# Substitutions in a nanobody designed against a Paracoccaceae acylphosphatase

Target, acylphosphatase from Paracoccaceae: MAAIIHERFVLSGDVGAPEFPAWIARHAARLGLQARMGPRSAGRLELTVGGPPDLVDAMELGCSLGPIGVWVETVDRESIGPEGARNVP

Starting nanobody (VHH): QVKLQESGGGLVQPGGSLRLSCASSVPISSLTAMGWYRQAPGKQRELVAGIKIFDITNYADSVKGRFTISRDDAKNTVFLQMNSLTTEDTAVYYCNARERRRGHYSSYWGQGTQVTVSS

Predicted complex (target, then binder):
Amino acid sequence: MAAIIHERFVLSGDVGAPEFPAWIARHAARLGLQARMGPRSAGRLELTVGGPPDLVDAMELGCSLGPIGVWVETVDRESIGPEGARNVP
Amino acid sequence: QVKLQESGGGLVQPGGSLRLSCASSVPISSLTAMGWYRQAPGKQRELVAGIKIFDITNYADSVKGRFTISRDDAKNTVFLQMNSLTTEDTAVYYCNARERRRGHYSSYWGQGTQVTVSS
Repeated sequence: MAAIIHERFVLSGDVGAPEFPAWIARHAARLGLQARMGPRSAGRLELTVGGPPDLVDAMELGCSLGPIGVWVETVDRESIGPEGARNVP
Repeated sequence: QVKLQESGGGLVQPGGSLRLSCASSVPISSLTAMGWYRQAPGKQRELVAGIKIFDITNYADSVKGRFTISRDDAKNTVFLQMNSLTTEDTAVYYCNARERRRGHYSSYWGQGTQVTVSS
């Protein structure tokens, strides 16, 4: 059963490092996932992730670790279901 | 499920040093990260220092160069060496551990240890 899920990740903590978005993009690429950066600030970073559930789980783990200079306190995941996917009738 | 026990707090003069310890009930190699937070009266709890796998560390700007976080996997213990203490370091220090399971983040806290920097 190869399912593709879409989730919004909200990363909280000391996550404003300028290199973090590029690091995230490289991590997603290594996993073969689609990722799109959303709003960001010094304490909060949002992104959406699309792919197989096990790989989306691996993406979360990688984001929680981050590079040197980043400290992720929490990663909140939210399913982008039928109500969040407004292009789906 | 993860129990954390802090020790090493106490009263110290400005300029002095303390070493905090946090013993874990599980192998710390199985945890995503461990760290120290502090909370002074009337202030929000703040990160002081964290350590991830492969000994990657992170520090609050206010403690860089004075505090060092380290770990001893054989003792299941994380340490915070605090040097050049000032009265602004007075707070309850809390150990935190994070565990990542499939689809879940778990955060565990110790009960805290008081550090008082006073003449």

The target site comprised a helical stretch (D57, E60, L61, S64, L65), a loop (G66 to V70) and strand residues W71, V72, E73 and R77. Numbering is sequential along each chain and follows no antibody scheme. All structures and binding effects were computed, not measured.

Each variant was built on, and compared with, the current lead, meaning the best design up to that point. The first lead was the starting nanobody, which could not be placed on the target with confidence.

## G50R/G103N/Y105L

This variant changed binder G50 in CDR2 and G103 and Y105 in CDR3, none of which had assignable contacts. The combination was predicted to hurt binding and was dropped. Its placement was also uncertain, so contacts could not explain the result.

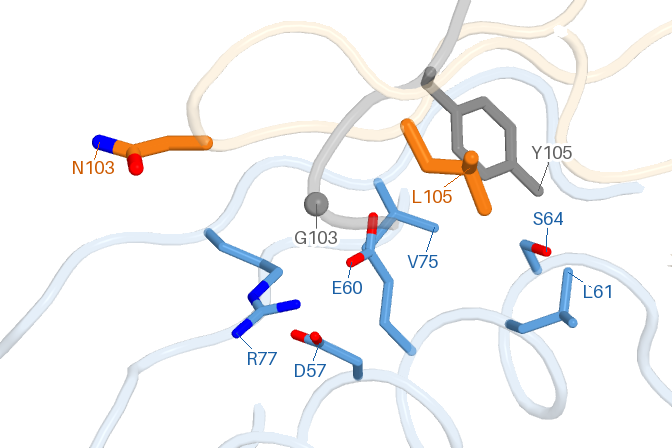
Y105L and G103N near target D57, E60, L61 and S64, with old side chains in gray, new ones in orange and target residues in blue. Each close-up shows one of several predicted models, with close polar atoms joined by dashes; a bond that most other predictions lack is treated as absent in the text.

## R102H

Binder R102 in CDR3, with no known partner, became the shorter, mostly neutral histidine. The substitution worsened predicted binding and was not kept. No reliable binding mode emerged to suggest why.

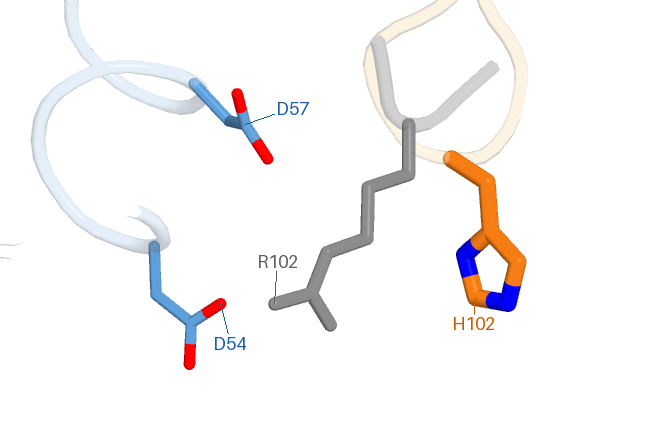
R102H with target D54 and D57.

## G50N/R98F/G103S

Binder G50 and G103 received small polar side chains, and R98 in CDR3 became aromatic; their original contacts were unknown. The computed effect was unfavorable, and the starting design remained the lead. The complex stayed unresolved, and no single substitution could be blamed.

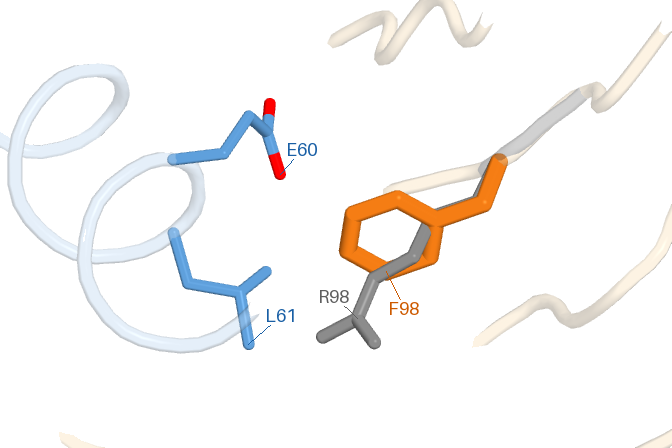
R98F near target E60 and L61, with the old binder superimposed on the new pose.

## R102A

Alanine removed the charge and most of the side chain of binder R102, whose contacts were undefined. Under R102A, modelled binding was worse, and the variant was discarded. Both replacements at this position gave up a positive charge, but without a dependable structure that link was tentative.

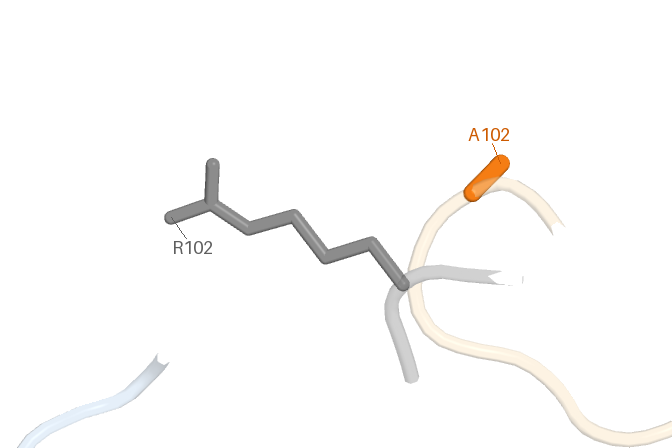
R102A, with the old binder superimposed on the new pose and no target residue near enough to draw.

## G103P

Binder G103, again without an established contact, became proline. The predicted outcome against the current lead was a loss, and glycine stayed. Proline restricts the backbone and may have excluded a useful CDR3 shape, although the docking was too uncertain to show this.

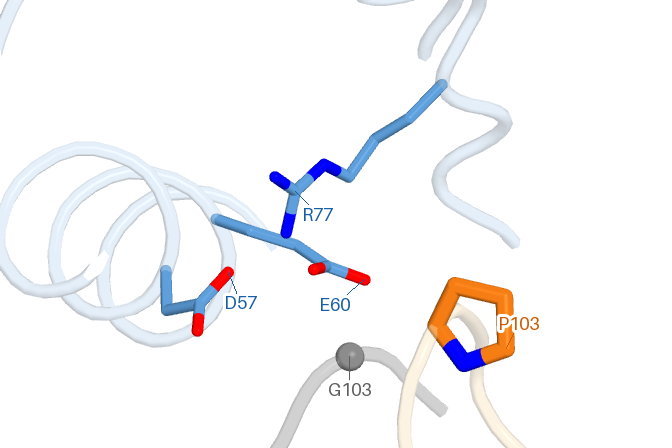
G103P with target D57, E60 and R77.

## G50R/R98I/R100G

This variant added an arginine to CDR2 and removed two from CDR3, all at positions with unknown partners. It was predicted to weaken binding and was set aside. Its orientation on the target remained ambiguous, leaving the cause open.

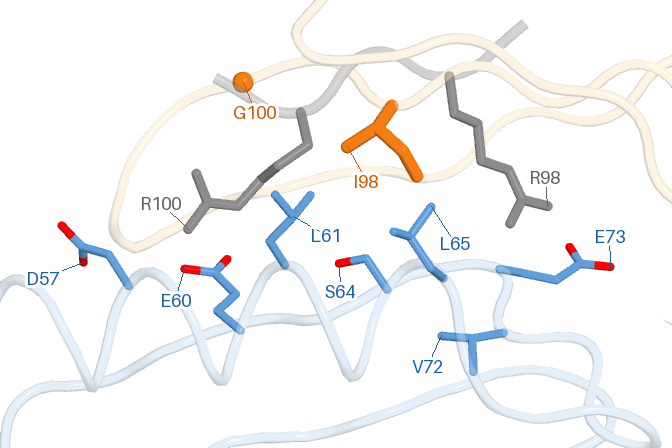
R98I and R100G with target D57, E60, L61, V72 and E73.

## R100F/H104R/Y105V

Three CDR3 residues without defined contacts changed together: R100 to phenylalanine, H104 to arginine and Y105 to valine. The set greatly improved predicted binding and became the current lead.

The nanobody now adopted a well-defined position. Binder F100 lay against target D57 and L61. Binder R104 formed a salt bridge with target D57 and rested against target R77, despite their like charges. Binder V105 made a backbone hydrogen bond to target E60 and contacted both E60 and S64. Nonpolar cover for the leucine, together with a countercharge for the aspartate, plausibly suited this helix, but the variant did not separate the three contributions.

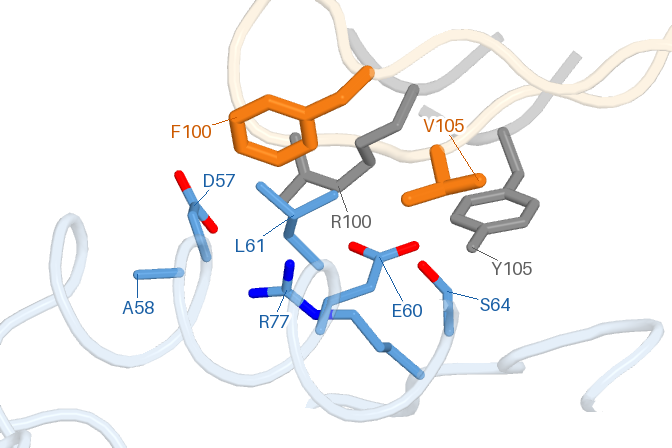
Y105V and R100F with target D57, E60, L61 and S64.

## N58I

Binder N58 in CDR2, which lay against target W71, became isoleucine. The computed effect was about neutral, and asparagine was retained.

I58 kept the W71 contact and also reached target G69. Elsewhere, binder R45 gained a salt bridge with target E73, and binder R98 gained hydrogen bonds to target S64. Position 58 apparently tolerated either a polar or a nonpolar side chain, and the added contacts brought no clear benefit.

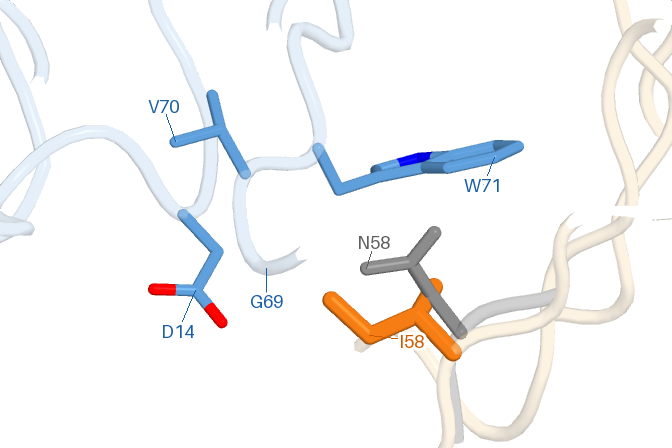
N58I with target D14, G69, V70 and W71.

## G50R/F100L/R104H

Before these substitutions, binder G50 only grazed target W71, F100 covered target D57 and L61, and R104 paired with D57. Under the three changes, predicted binding was far worse, and the lead was unchanged.

The defined binding mode disappeared. Crowding at position 50, loss of the aromatic ring and loss of the salt bridge were all possible causes.

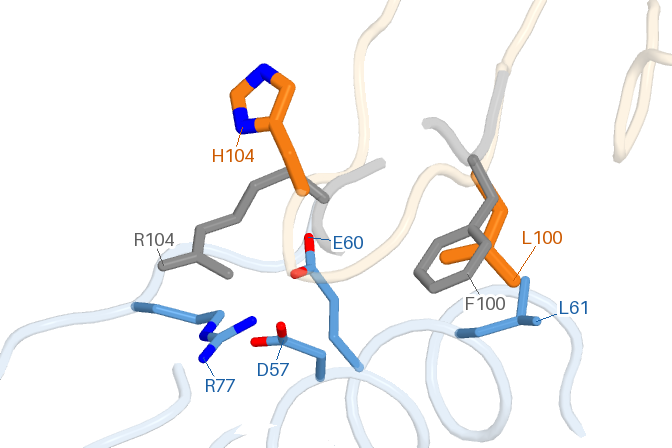
R104H and F100L near target D57, E60, L61 and R77, with the variant superimposed on the earlier design's pose.

## G50A

This substitution added only a methyl group to binder G50, at the margin of target W71. Relative to the current lead, the modelled outcome was a large loss, and glycine was kept.

The nanobody could no longer be placed reliably. The glycine probably left room for the target tryptophan, so its slight contact did not mean that there was space to fill. Every other variant with a side chain here also fared worse, although each carried further changes.

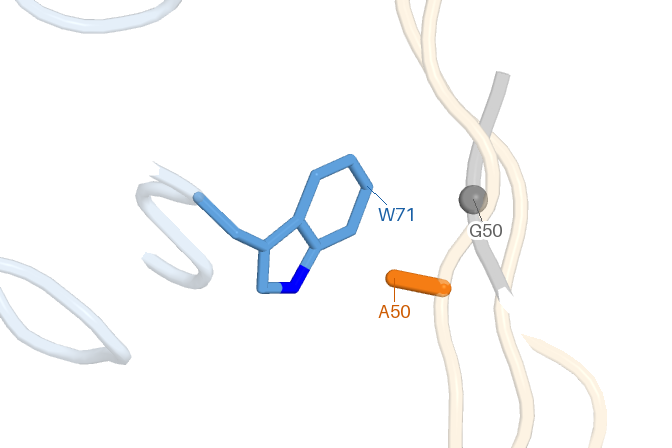
G50A with target W71.

## F100Y

Tyrosine added a hydroxyl to binder F100, which contacted target D57 and L61. This was predicted to hurt binding and was not adopted.

Y100 retained L61 but not D57, and binder V105 lost its contact with target S64. The longer, more polar ring may have shifted how CDR3 sat on the helix.

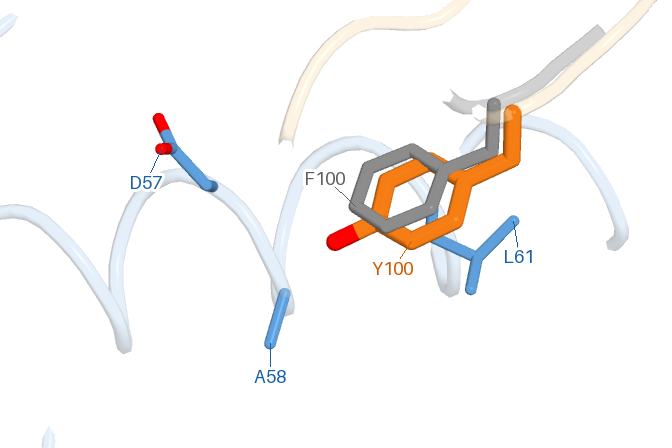
F100Y with target D57, A58 and L61.

## G50L/R98E/F100Y

Here F100Y was combined with leucine at binder G50, beside target W71, and a charge reversal at binder R98, which lay against W71 and hydrogen-bonded to the backbone of target V72. The combination greatly worsened predicted binding and was rejected.

No dependable complex remained. The single substitutions had already cast suspicion on positions 50 and 100, and E98 may also have been repelled by target E73.

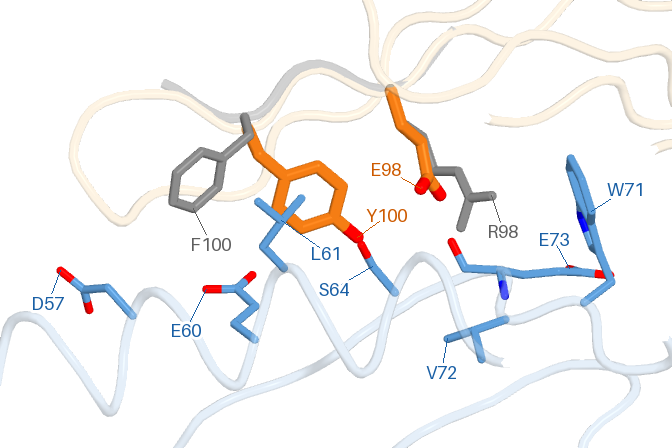
F100Y and R98E near target D57, L61, W71, V72 and E73, with the variant superimposed on the earlier design's pose.

## F100Q

The ring of binder F100, over target D57 and L61, gave way to a flexible, polar glutamine. The computed effect was strongly unfavorable, so phenylalanine stayed.

Q100 still touched L61, but the D57 contact was lost, as was that between binder V105 and target S64. Tyrosine had caused the same changes, so contacts alone did not explain the larger penalty. A broad aromatic face probably covered L61 better than an amide could.

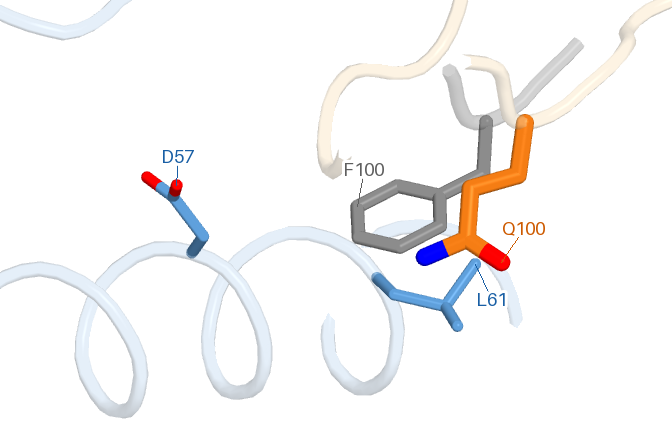
F100Q with target D57 and L61.

## V105P

Proline replaced binder V105, which made a backbone hydrogen bond to target E60 and touched E60 and S64. Under V105P, modelled binding was far worse, and valine was retained.

P105 still touched E60 but lost the hydrogen bond and the S64 contact, while binder R104 no longer rested on target R77. Proline has no backbone NH to donate, which likely removed an anchor for CDR3.

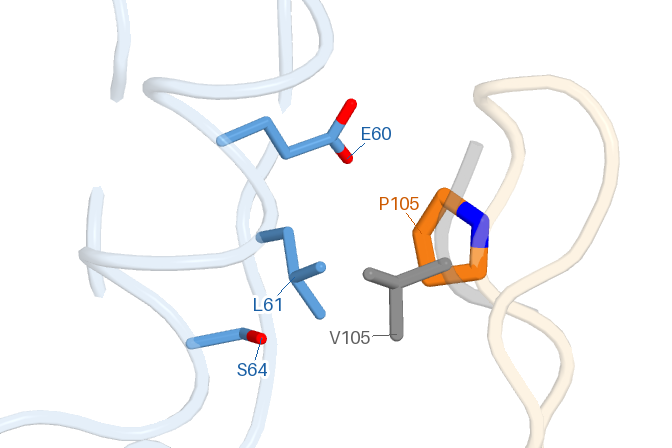
V105P with target E60, L61 and S64.

## I51F/I53W/I56V

Three CDR2 isoleucines changed: I51 skimmed target W71, I53 met target L65, and I56 met target I68. The predicted outcome against the current lead was a large loss, and none of the changes was kept.

The binding mode became uncertain. All three replacements were hydrophobic, which suggested that size and shape mattered here, but the responsible position could not be identified.

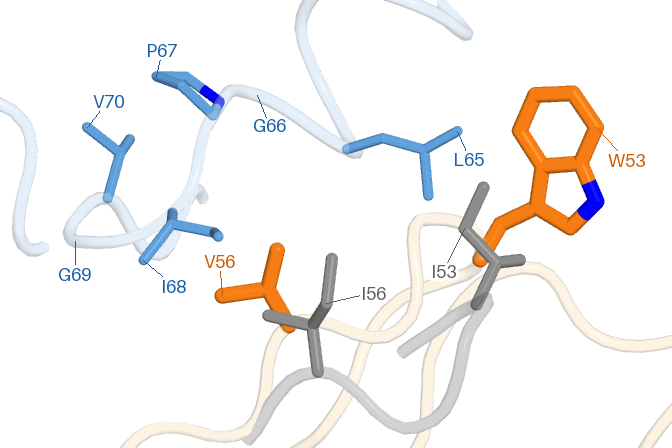
I53W and I56V near target L65 to V70, with the variant superimposed on the earlier design's pose.

## K52P

Binder K52 in CDR2 hydrogen-bonded to the backbone of target L65, P67 and V70 and lay along W71. Replacing it with proline was predicted to hurt binding severely, and lysine was kept.

The variant had no reliable placement. A lysine ammonium group can donate to several backbone carbonyls at once, whereas proline cannot, and it may also have distorted CDR2.

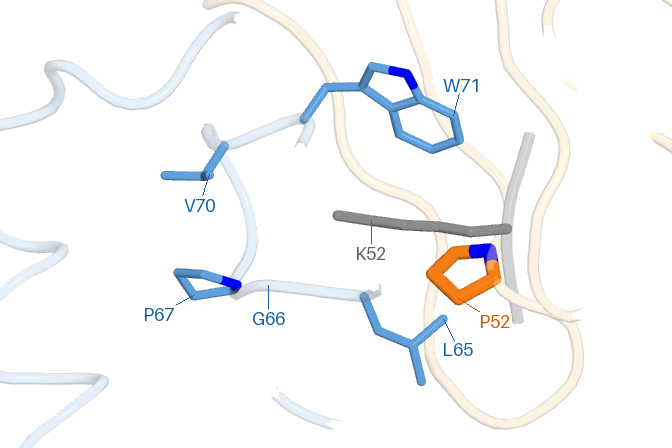
K52P with target L65, P67, V70 and W71.

## F100G

Glycine removed the whole side chain of binder F100 from target D57 and L61. This sharply worsened predicted binding, and the lead stood.

The complex was no longer well defined. Together with the tyrosine and glutamine results, this pointed to a need for a nonpolar ring, though added loop flexibility may have contributed.

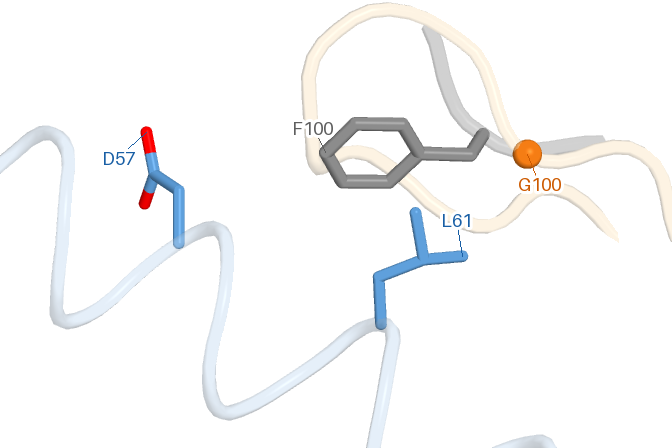
F100G with target D57 and L61.

## R98H

Histidine replaced binder R98, which contacted target W71 and the backbone of V72. The computed effect was favorable, and the variant became the current lead.

H98 lay against target E73 and hydrogen-bonded to its backbone. Binder R45 also gained a salt bridge with E73, and binder V105 reached target L61. The compact ring may have fitted the strand more closely while preserving a backbone hydrogen bond.

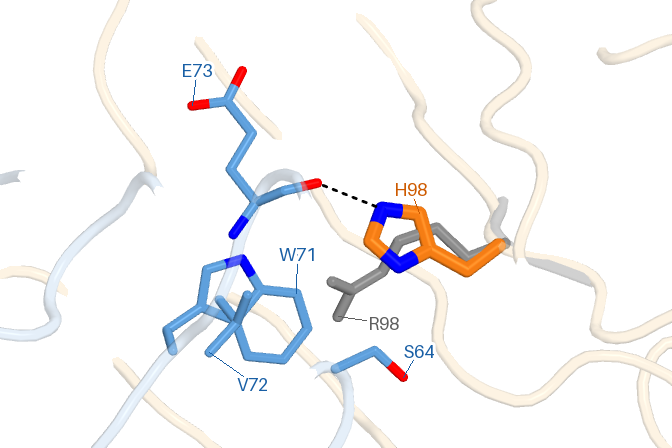
R98H with target S64, W71, V72 and E73.

## S106H

Binder S106 in CDR3, which had no persistent contact with the target, became histidine. Under S106H, predicted binding was better, and the substitution was carried forward.

H106 made no lasting contact either, and both the R45 salt bridge to target E73 and the V105 contact with target L61 disappeared. The contacts did not explain the gain; an effect on CDR3 conformation was one possibility.

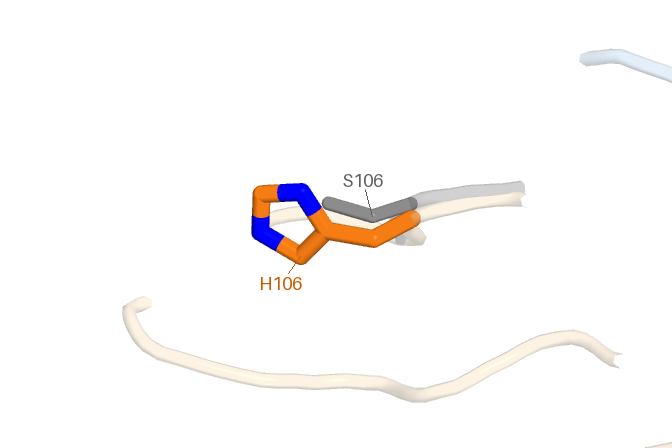
S106H, with no target residue near enough to draw.

## The final design: R98H/R100F/H104R/Y105V/S106H

Best design overall: QVKLQESGGGLVQPGGSLRLSCASSVPISSLTAMGWYRQAPGKQRELVAGIKIFDITNYADSVKGRFTISRDDAKNTVFLQMNSLTTEDTAVYYCNAHEFRRGRVHSYWGQGTQVTVSS

Its predicted binding was far better than that of the starting nanobody, and its interface was modelled with confidence. All retained substitutions lay in CDR3.

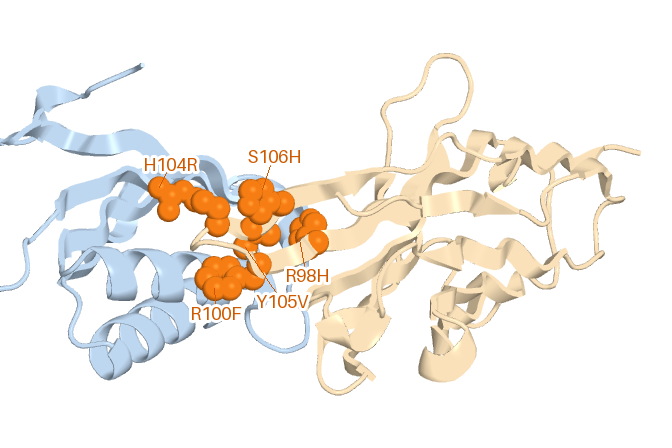
The final complex, with the target in pale blue, the binder in pale orange and side chains that differ from the start as orange spheres.

## What the predictions favored

At the target helix, the predictions favored a nonpolar aromatic ring at binder position 100 over target L61, and a residue at 105, here valine, whose backbone could hydrogen-bond to target E60. Arginine at 104 supplied a countercharge to target D57, although it was never tested alone. Binder T32 added contact with L61.

At the target loop, they favored lysine at binder position 52 to engage the backbone, with isoleucines at 53 and 56, tested only in combination, against target L65 and I68. Target W71 was surrounded by binder A33, Y37, L47, K52 and N58, with Y37 providing a hydrogen bond and G50 apparently leaving room. Histidine was preferred to arginine at binder position 98, beside target E73, and to serine at 106 for reasons the contacts did not reveal.

The predictions disfavored adding a side chain at binder position 50, proline at 52 or 105, and a more polar or absent side chain at 100. Additional contacts were not a dependable guide: the salt bridge from binder R45 to target E73 appeared in a neutral variant, accompanied one predicted gain and vanished in another.